Client: The target is an N-acetyltransferase from the Bacteroidota/Chlorobiota group, possibly just one domain of it: MADYPIRNNPEKKRFELSLDGRIAFVDYILLPTRIIYTHTDVPPALEGRGVGSALARHVLDFAREQGLSVQPLCPFIASYMRRHREEYEDLLAPGFRI

My starting antibody Fv is: VH: QVQLVQSGAEVKKPGESVKVSCKASGYTFTKFLMHWVRQAPGQGLEWMGWIYAGSGRTQYNEKFKGRVTITADKSTSTAYMELSSLRSEDTAVYYCARPLLGLAYWGQGTTVTVSS VL: DIQMTQSPSSLSASVGDRVTITCKASQNINNQLAWYQQKPGKAPKLLISSASSLFSGVPSRFSGSGSGTDFTLTISSLQPEDFATYFCQQHYKTPYTFGQGTKVEIK

Folding the sequences together gives this model.
């Protein structure tokens, strides 16, 4: 898997991956015990290069490292969790399914 | 409420190993990381590593790589930290801690004394 | 590794004083900075995470600020129970690292 640098931008409340002058990102809302991932955007020029998967893995690993549960309102993050259920399903906030 | 209860104090000789336990209660043990942090007398705090109890995946501070092993027993909700090839500078209080952004919940600490 | 440097290493203050402790990271850690209080013989106690978020049950006289590399813990009106050592810690990137501590003594 390509190792892209991913930056947390707390002012814009999103994780950002900058590549070739473009930015892919995952928006979030941070609550006291959980993080809500609301929207993912991968510019078309960056598609097919593992950018979306790198972002998804990063934001889920962030939640685990910080002791947060995850509410995946974003379909992209929810789908990634479903495809990697064994690794990430336990992060789901109470009452949510993927 | 979250509680982390650690094993009792240990006295060891150089070259021996020590294994400290941390029993968790009040939360789903397999859902969260467990960190290990130590503090030498009169010194600051030093992060040693973590384990994700759900999978057994670990990450270690490279300072301790090769000497530290962190494990978890899901059936007893207990994490363990084993430090081998002990030296006098390993004399410290060893803590387990669970994150919620920062390290929010701490065990009471286990004093390990390494002396000849 | 990210080095965390606290200032001052110790201070003396009177009850009711405003106390300020600073913490500098050797590189950008966004807002992922925690503050802990530790009394002799006790485990550290989380005061603040994410630079400014007060942990549950912590008195409102404690506050944190800063982002990037420069962070501040403020005690607005020092109380007798605030005599302790305070540590900052980055929770941005492993290995997680702590400042060397600031001992607050009551005059």
């Amino acid at each position: 898997m390509a190792d892209y640098p991913i930056r947390n931008n707390p002012e814009k409340k999103r994780f950002e991956l900058s590549l070739d002058g473009r930015i892919a990102f995952v928006d979030y809302i941070l609550l006291p015990t959980r993080i809500i991932y609301t929207h993912t955007d991968v510019p078309p020029a960056l598609e097919g290069r593992g950018v979306g998967s790198a972002l998804a893995r990063h934001v889920l690993d962030f939640a685990r490292e910080q002791g947060l549960s995850v509410q995946p309102l974003c379909p992209f993050i929810a789908s990634y969790m479903r495809r990697h259920r064994e690794e990430y399903e336990d992060l789901l906030a109470p009452g949510f399914r993927i | 409420q979250v509680q982390l209860v650690q094993s009792g104090a240990e006295v060891k000789k150089p070259g021996e190993s020590v294994k400290v336990s941390c029993k968790a209660s009040g939360y789903t043990f397999t859902k969260f990381l467990m960190h290990w942090v130590r503090q030498a007398p009169g010194q600051g705090l030093e992060w040693m590593g973590w384990i994700y109890a759900g999978s057994g995946r670990t990450q270690y501070n490279e300072k301790f790589k090769g000497r530290v092993t962190i494990t978890a027993d899901k059936s007893t909700s207990t994490a363990y930290m084993e430090l081998s090839s002990l030296r006098s500078e390993d004399t410290a209080v060893y803590y387990c801690a669970r994150p919620l952004l920062g390290l929010a919940y701490w065990g009471q600490g286990t004093t390990v004394t390494v002396s000849s | 590794d990210i080095q965390m440097t606290q200032s001052p290493s110790s201070l003396s203050a009177s009850v009711g004083d405003r106390v300020t402790i600073t913490c500098k990271a050797s590189q950008n850690i966004n807002n992922q900075l925690a503050w802990y209080q530790q009394k002799p013989g006790k485990a550290p106690k989380l005061l603040i995470s994410s630079a400014s978020s007060l942990f549950s049950g912590v008195p409102s006289r404690f506050s944190g600020s800063g982002s990037g590399t420069d962070f501040t813990l403020t005690i607005s009106s020092l109380q007798p129970e605030d005599f302790a050592t305070y540590f900052c810690q980055q929770h941005y990137k492993t290995p997680y690292t702590f400042g060397q501590g600031t001992k607050v003594e009551i005059k």

Where does it sit?

Consultant: Mainly on the target's helix end from Arg64 to Leu68, reaching Glu87 and Asp90 on one side and Asn8 and Pro10 on the other. Numbering is sequential along each chain, and antibody residues carry VH or VL; all others are the target's. Every structure and binding effect here is a model's prediction, with no experiment behind it.

Client: What does VL T94N do?

Consultant: Predicted affinity is essentially unchanged. VL Thr94, in CDR-L3, only grazes Glu65, and asparagine finds no lasting partner, so little seems to be at stake here. The starting design remains the parent sequence, the best so far and the basis for each comparison.

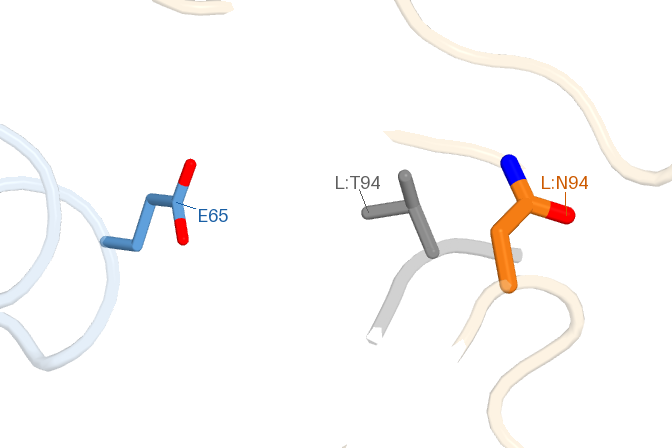
VL T94N beside Glu65, with the old side chain gray, the new one orange and target residues blue. These views use one predicted model apiece and draw its polar contacts as dashes; the description keeps to bonds found in a majority of the models.

Client: And VH L101G?

Consultant: It is predicted to impair binding severely. VH Leu101, in CDR-H3, rests against Gln66 and Leu68 and shares a backbone-to-backbone hydrogen bond with Gln66. With glycine, the model cannot place the antibody reliably. Losing the side chain probably removes hydrophobic packing and loosens the backbone that makes the bond.

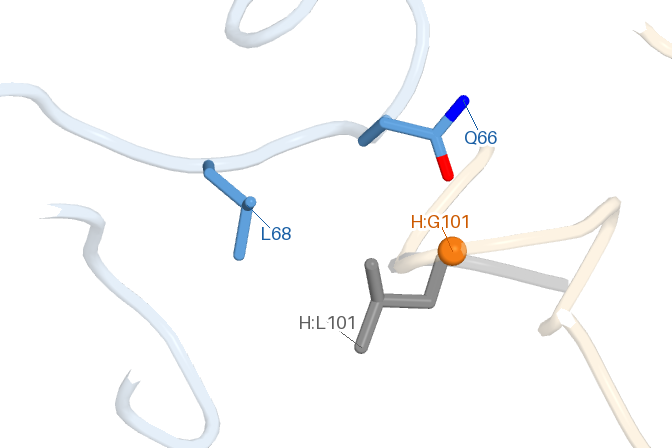
VH L101G with Gln66 and Leu68.

Client: What about VH L33Q?

Consultant: Predicted affinity falls sharply, and again no dependable pose emerges. VH Leu33, in CDR-H1, lies against Arg64 and Glu65. Although charged at their tips, both have hydrocarbon stems, which may suit leucine better than a polar amide.

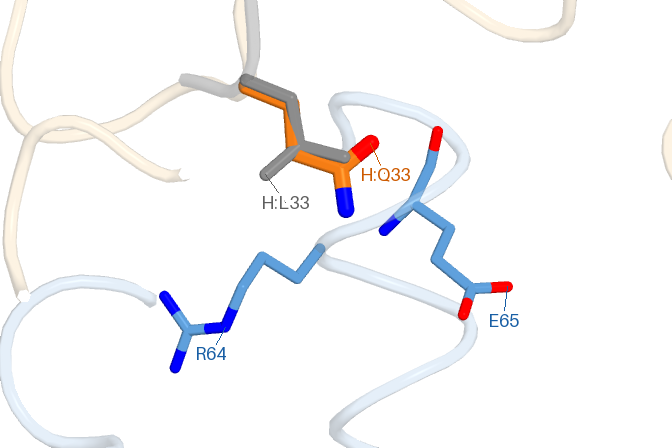
VH L33Q with Arg64 and Glu65.

Client: Next door, VH F32L?

Consultant: That variant is less likely to bind, by the model. Leucine still touches Gly67, as VH Phe32 does, and VH Lys31 gains contact with Asp90. Glycine leaves its backbone exposed, and a flat ring plausibly covers it better than a branched side chain.

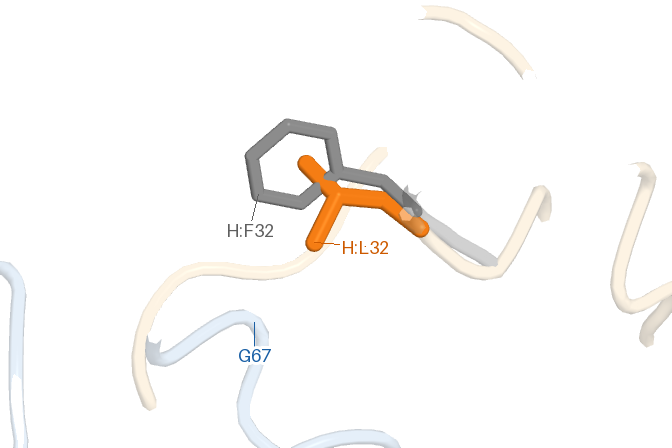
VH F32L with Gly67.

Client: How does VL A51F fare?

Consultant: Predicted affinity rises. VL Ala51, in CDR-L2, has no stable contact, whereas phenylalanine reaches Asn8, Leu30 and Phe62. VH Leu101 also picks up Leu30, and VL Gln32 meets Phe62. The ring appears to cover a largely hydrophobic patch that alanine is too short to use. This becomes the parent sequence.

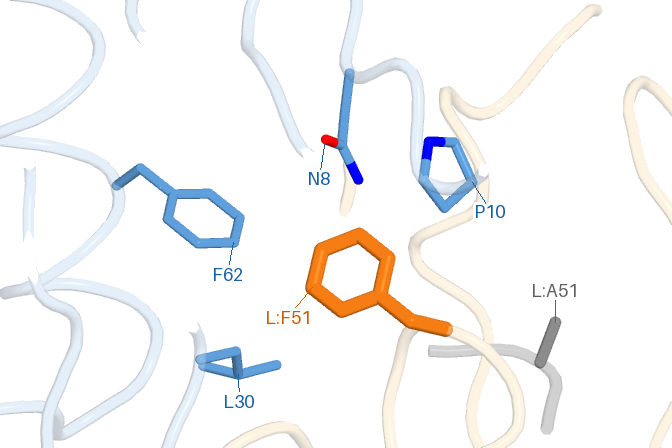
VL A51F with Asn8, Pro10, Leu30 and Phe62, the old binder laid onto the new pose.

Client: Now VH K31G + VH L101R + VL N31S?

Consultant: Together they are predicted to impair binding heavily, leaving no trustworthy pose. VH Lys31 and VL Asn31 only brush Asp90 and Pro10, respectively, while VH Leu101 nestles against Leu30, Gln66 and Leu68. A charge among those leucines could be costly, but the three replacements cannot be separated here.

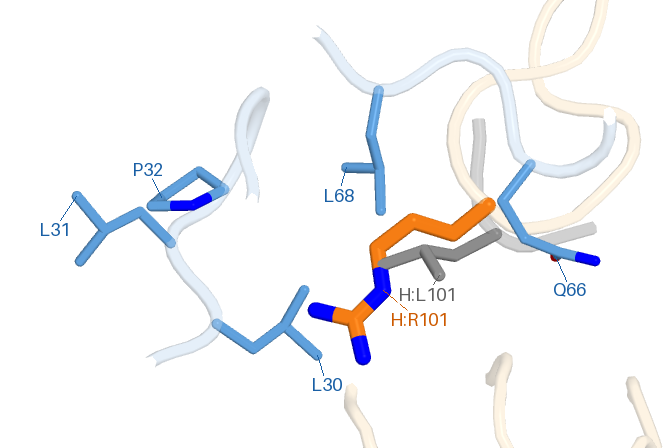
VH L101R, laid onto the earlier pose, with Leu30, Pro32, Gln66 and Leu68.

Client: What does VH K31H give?

Consultant: No real change in predicted affinity. Histidine settles against Asp90 more fully than lysine, but VL Phe51 loses Asn8 and Leu30, and VL Gln32 loses Phe62. Gains and losses may cancel, and the parent sequence stays.

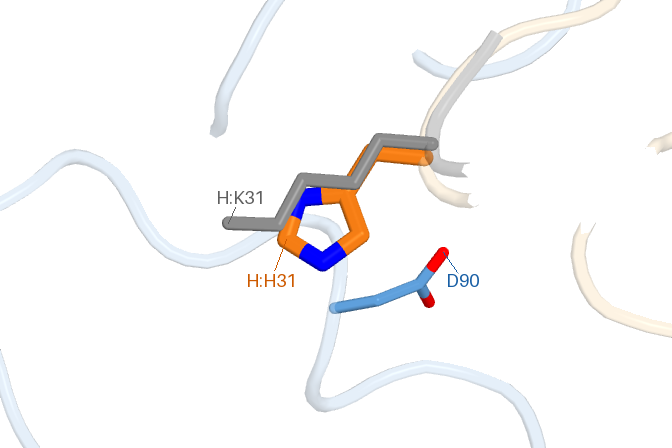
VH K31H with Asp90.

Client: And VH K31G by itself?

Consultant: By the model, it is far less likely to bind. The local contacts hardly explain this, since lysine skims Asp90 and glycine skims Arg64, Asp90 and Leu91. Elsewhere, VH gains contacts along Gln66 to Leu68, while VL loses some with Asn8 and Phe62. Since histidine is tolerated, I suspect glycine's flexibility matters more than the lost charge.

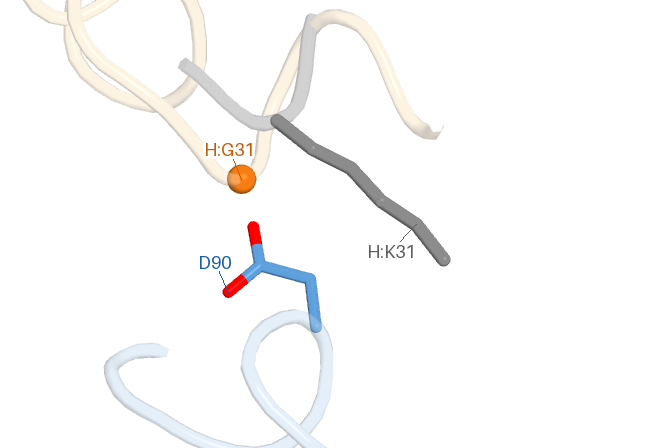
VH K31G with Asp90.

Client: What about VH L100F + VH L101Y + VL N31G?

Consultant: Predicted affinity falls steeply, and the complex has no reliable arrangement. In the parent sequence, VH Leu100 touches Thr33, VH Leu101 covers Leu30, Gln66 and Leu68, and VL Asn31 grazes Pro10. Adjacent rings might crowd CDR-H3, or glycine might unsettle CDR-L1; this variant cannot tell us which.

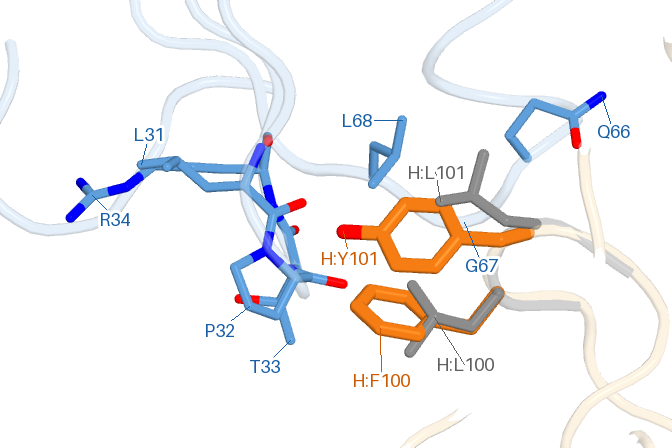
VH L101Y and VH L100F, laid onto the earlier pose, with Pro32, Thr33, Gln66 and Leu68.

Client: How about VL N30D?

Consultant: Binding is predicted to stay about level. Like VL Asn30, aspartate lies against Arg7 and Asn8 and hydrogen-bonds to the Asn8 backbone. It adds a salt bridge with Arg7, but exposed ion pairs often gain little because they compete with water. The replacement is not kept.

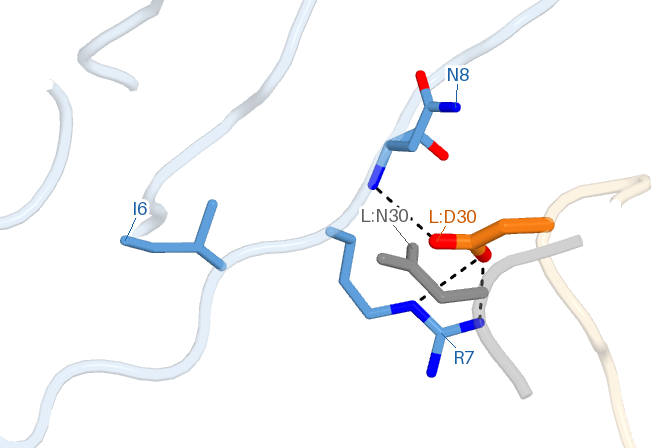
VL N30D with Ile6, Arg7 and Asn8.

Client: And VH F32N + VH Y52Q + VH L101E?

Consultant: This variant is much less likely to bind, by the model, which settles on no convincing pose. It removes the ring over Gly67, the leucine against Leu30 and Leu68, and VH Tyr52, which leans on Arg64 and hydrogen-bonds to both Arg64 and Asp90. Turning so much packing surface polar is a likely cause, though no single replacement can be blamed.

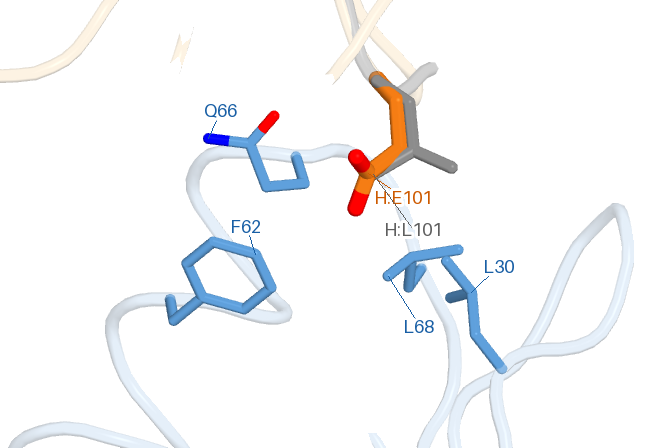
VH L101E, laid onto the earlier pose, with Leu30, Phe62, Gln66 and Leu68.

Client: What happens with VL N31D + VL Q32N + VL S50W?

Consultant: Predicted affinity falls. VL Ser50 scarcely reaches Gln66, while tryptophan spreads across Asn8, Phe15, Tyr28, Leu30 and Phe62. However, VL Phe51 loses Asn8 and Leu30, the shorter VL Asn32 nearly lets go of Phe62, and VL Asp31 still just brushes Pro10. The two rings may compete for one patch, but the other replacements could also be responsible.

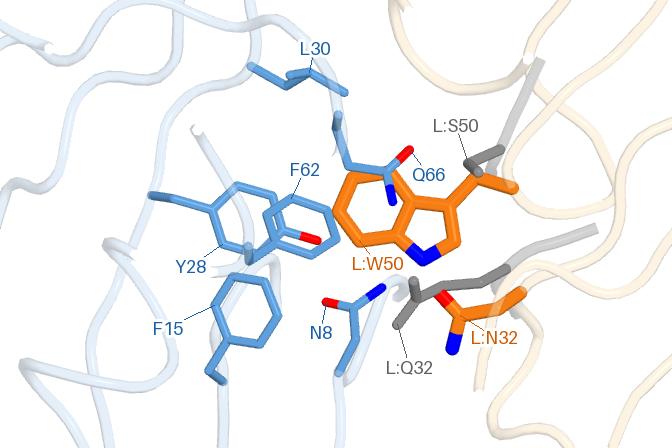
VL S50W and VL Q32N with Asn8, Phe15, Tyr28, Leu30, Phe62 and Gln66.

Client: And VH S55K?

Consultant: It is predicted to improve binding. VH Ser55, in CDR-H2, has no steady partner, but lysine is long enough to hydrogen-bond to the Glu86 backbone. Its positive charge probably also suits the acidic surroundings of Glu86, Glu87 and Asp90. Meanwhile, VH Lys31 gains hydrogen bonds with Arg64 and Ser69. This is the new parent sequence.

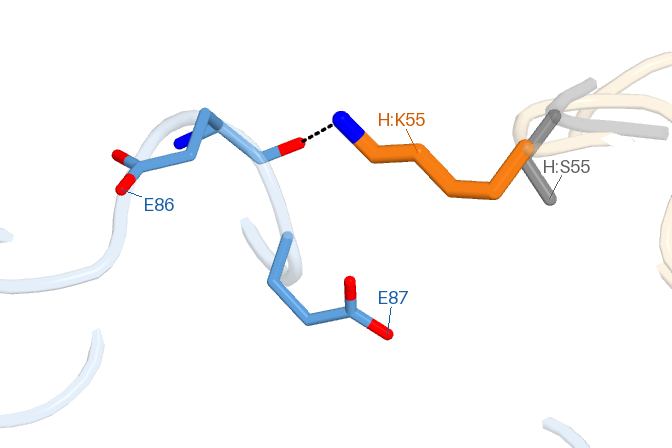
VH S55K with Glu86 and Glu87.

Client: What about VH K31H + VL N30D + VL S52I?

Consultant: Predicted affinity rises, and all three are carried forward. VH His31 trades lysine's hydrogen bonds with Arg64, Ser69 and Leu92 for one to the backbone of Asp90, against which it also rests. VL Asp30 keeps the Asn8 backbone bond and touches Arg7. Neither serine nor isoleucine at VL position 52 makes steady contact. The first two replacements are each neutral in an earlier parent sequence, and the third is never tried alone, so the source of the gain is unclear.

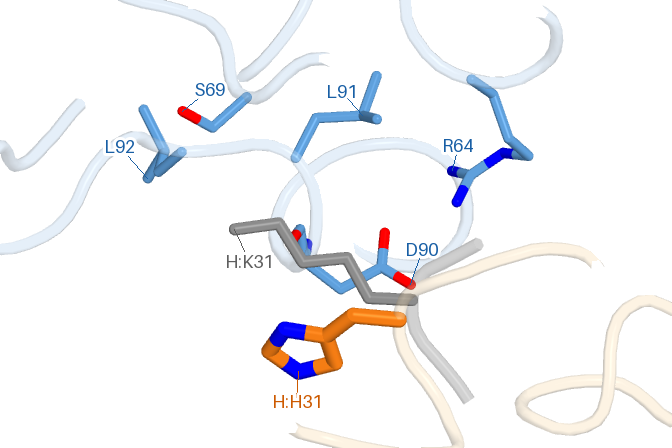
VH K31H with Arg64, Ser69, Asp90, Leu91 and Leu92.

Client: How does VH L100F do alone?

Consultant: The model makes it less likely to bind. Leucine sits against Thr33, whereas phenylalanine contacts Pro32 and Leu68 instead, and VH Pro99 comes away from Gly67. The bigger ring seems to disturb how CDR-H3 is seated.

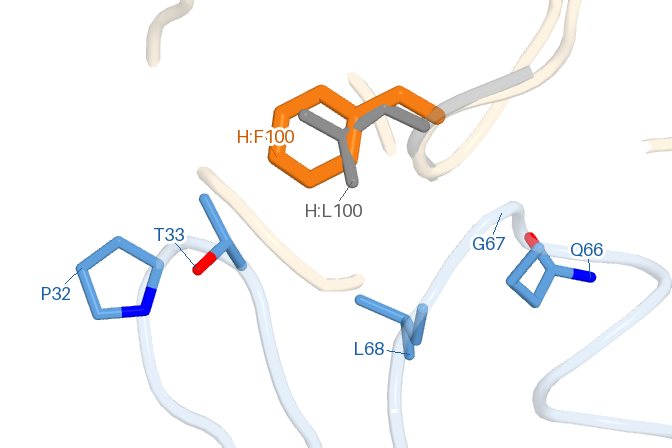
VH L100F with Pro32, Thr33, Gln66, Gly67 and Leu68.

Client: And VH L101Y alone?

Consultant: Predicted affinity holds about steady. Tyrosine preserves leucine's contacts with Leu30 and Leu68 and the backbone bond with Gln66, adding contact with Pro32 and a hydrogen bond to the Leu31 backbone. Either bulky, mostly nonpolar side chain apparently serves, and the parent sequence keeps leucine.

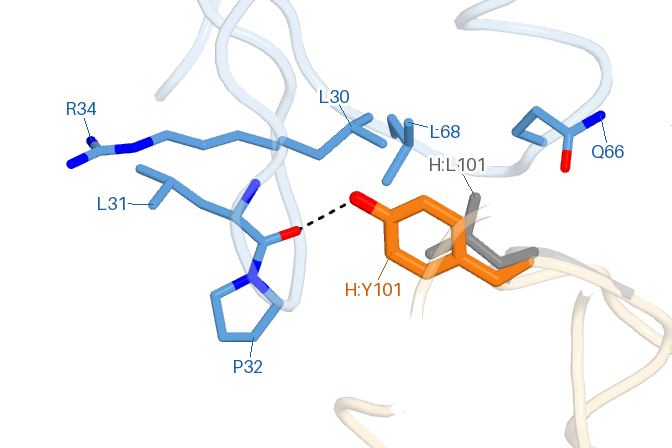
VH L101Y with Leu30, Leu31, Pro32, Gln66 and Leu68.

Client: What about VH Y52S + VH R57M + VL Y96F?

Consultant: The combination is predicted to impair binding. VH Ser52 barely reaches Arg64 and lacks tyrosine's hydrogen bonds to Arg64 and Asp90. VH Met57 escapes arginine's like-charge approach to Arg64 but forfeits the salt bridge with Glu87. VL Phe96 loses a faint touch on Glu65. VH Lys55 now pairs with Asp90, apparently without making up for these losses, whose individual costs are unknown.

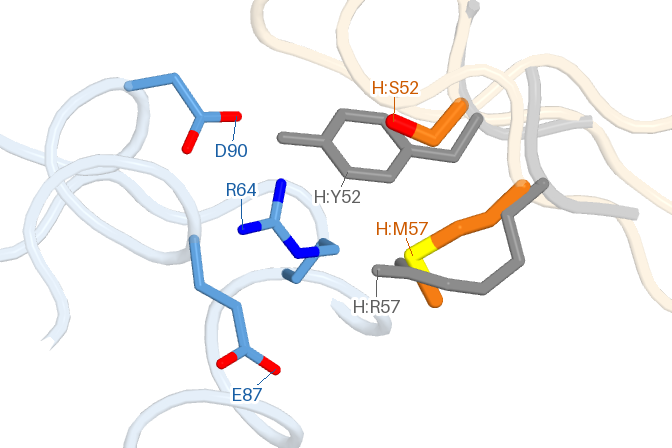
VH Y52S and VH R57M with Arg64, Glu87 and Asp90.

Client: Which design comes out best?

Consultant: The one carrying VH K31H + VH S55K + VL N30D + VL A51F + VL S52I. Its predicted affinity is far above the start's, and the model is confident in its interface. Its sequence is: VH: QVQLVQSGAEVKKPGESVKVSCKASGYTFTHFLMHWVRQAPGQGLEWMGWIYAGKGRTQYNEKFKGRVTITADKSTSTAYMELSSLRSEDTAVYYCARPLLGLAYWGQGTTVTVSS VL: DIQMTQSPSSLSASVGDRVTITCKASQNIDNQLAWYQQKPGKAPKLLISSFISLFSGVPSRFSGSGSGTDFTLTISSLQPEDFATYFCQQHYKTPYTFGQGTKVEIK

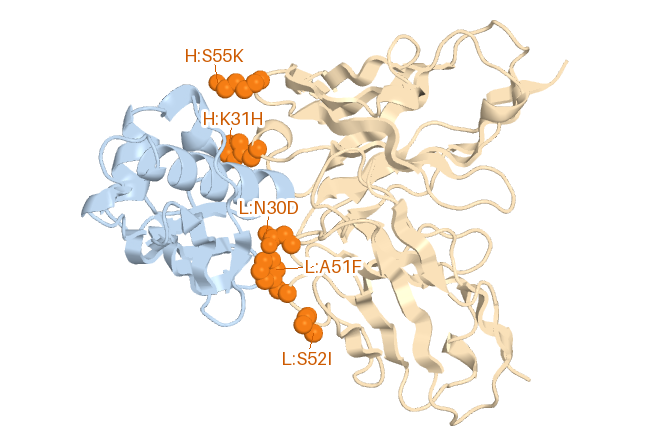
The whole final complex, with the target pale blue, the binder pale orange and side chains that differ from the start as orange spheres.

Client: So what does this target want from a binder?

Consultant: The predictions favor nonpolar packing around the target's helix end: leucine at VH 33 against Arg64, phenylalanine at VH 32 over Gly67, leucine at VH 100 by Thr33, and leucine or tyrosine at VH 101 against Leu30 and Leu68, with the backbone bonded to Gln66. Phenylalanine at VL 51 extends that cover to Phe62.

At the acidic edge, they favor lysine at VH 55 reaching Glu86. VH Tyr52 and VH Arg57 look worth keeping for Arg64, Asp90 and Glu87, though neither is changed alone. VH 31 accepts lysine or histidine, and VL 30 asparagine or aspartate.

They disfavor glycine at VH 31 or VH 101, glutamine at VH 33, leucine at VH 32 and phenylalanine at VH 100. More tentatively, they argue against a charge at VH 101 or a second large ring beside VL Phe51.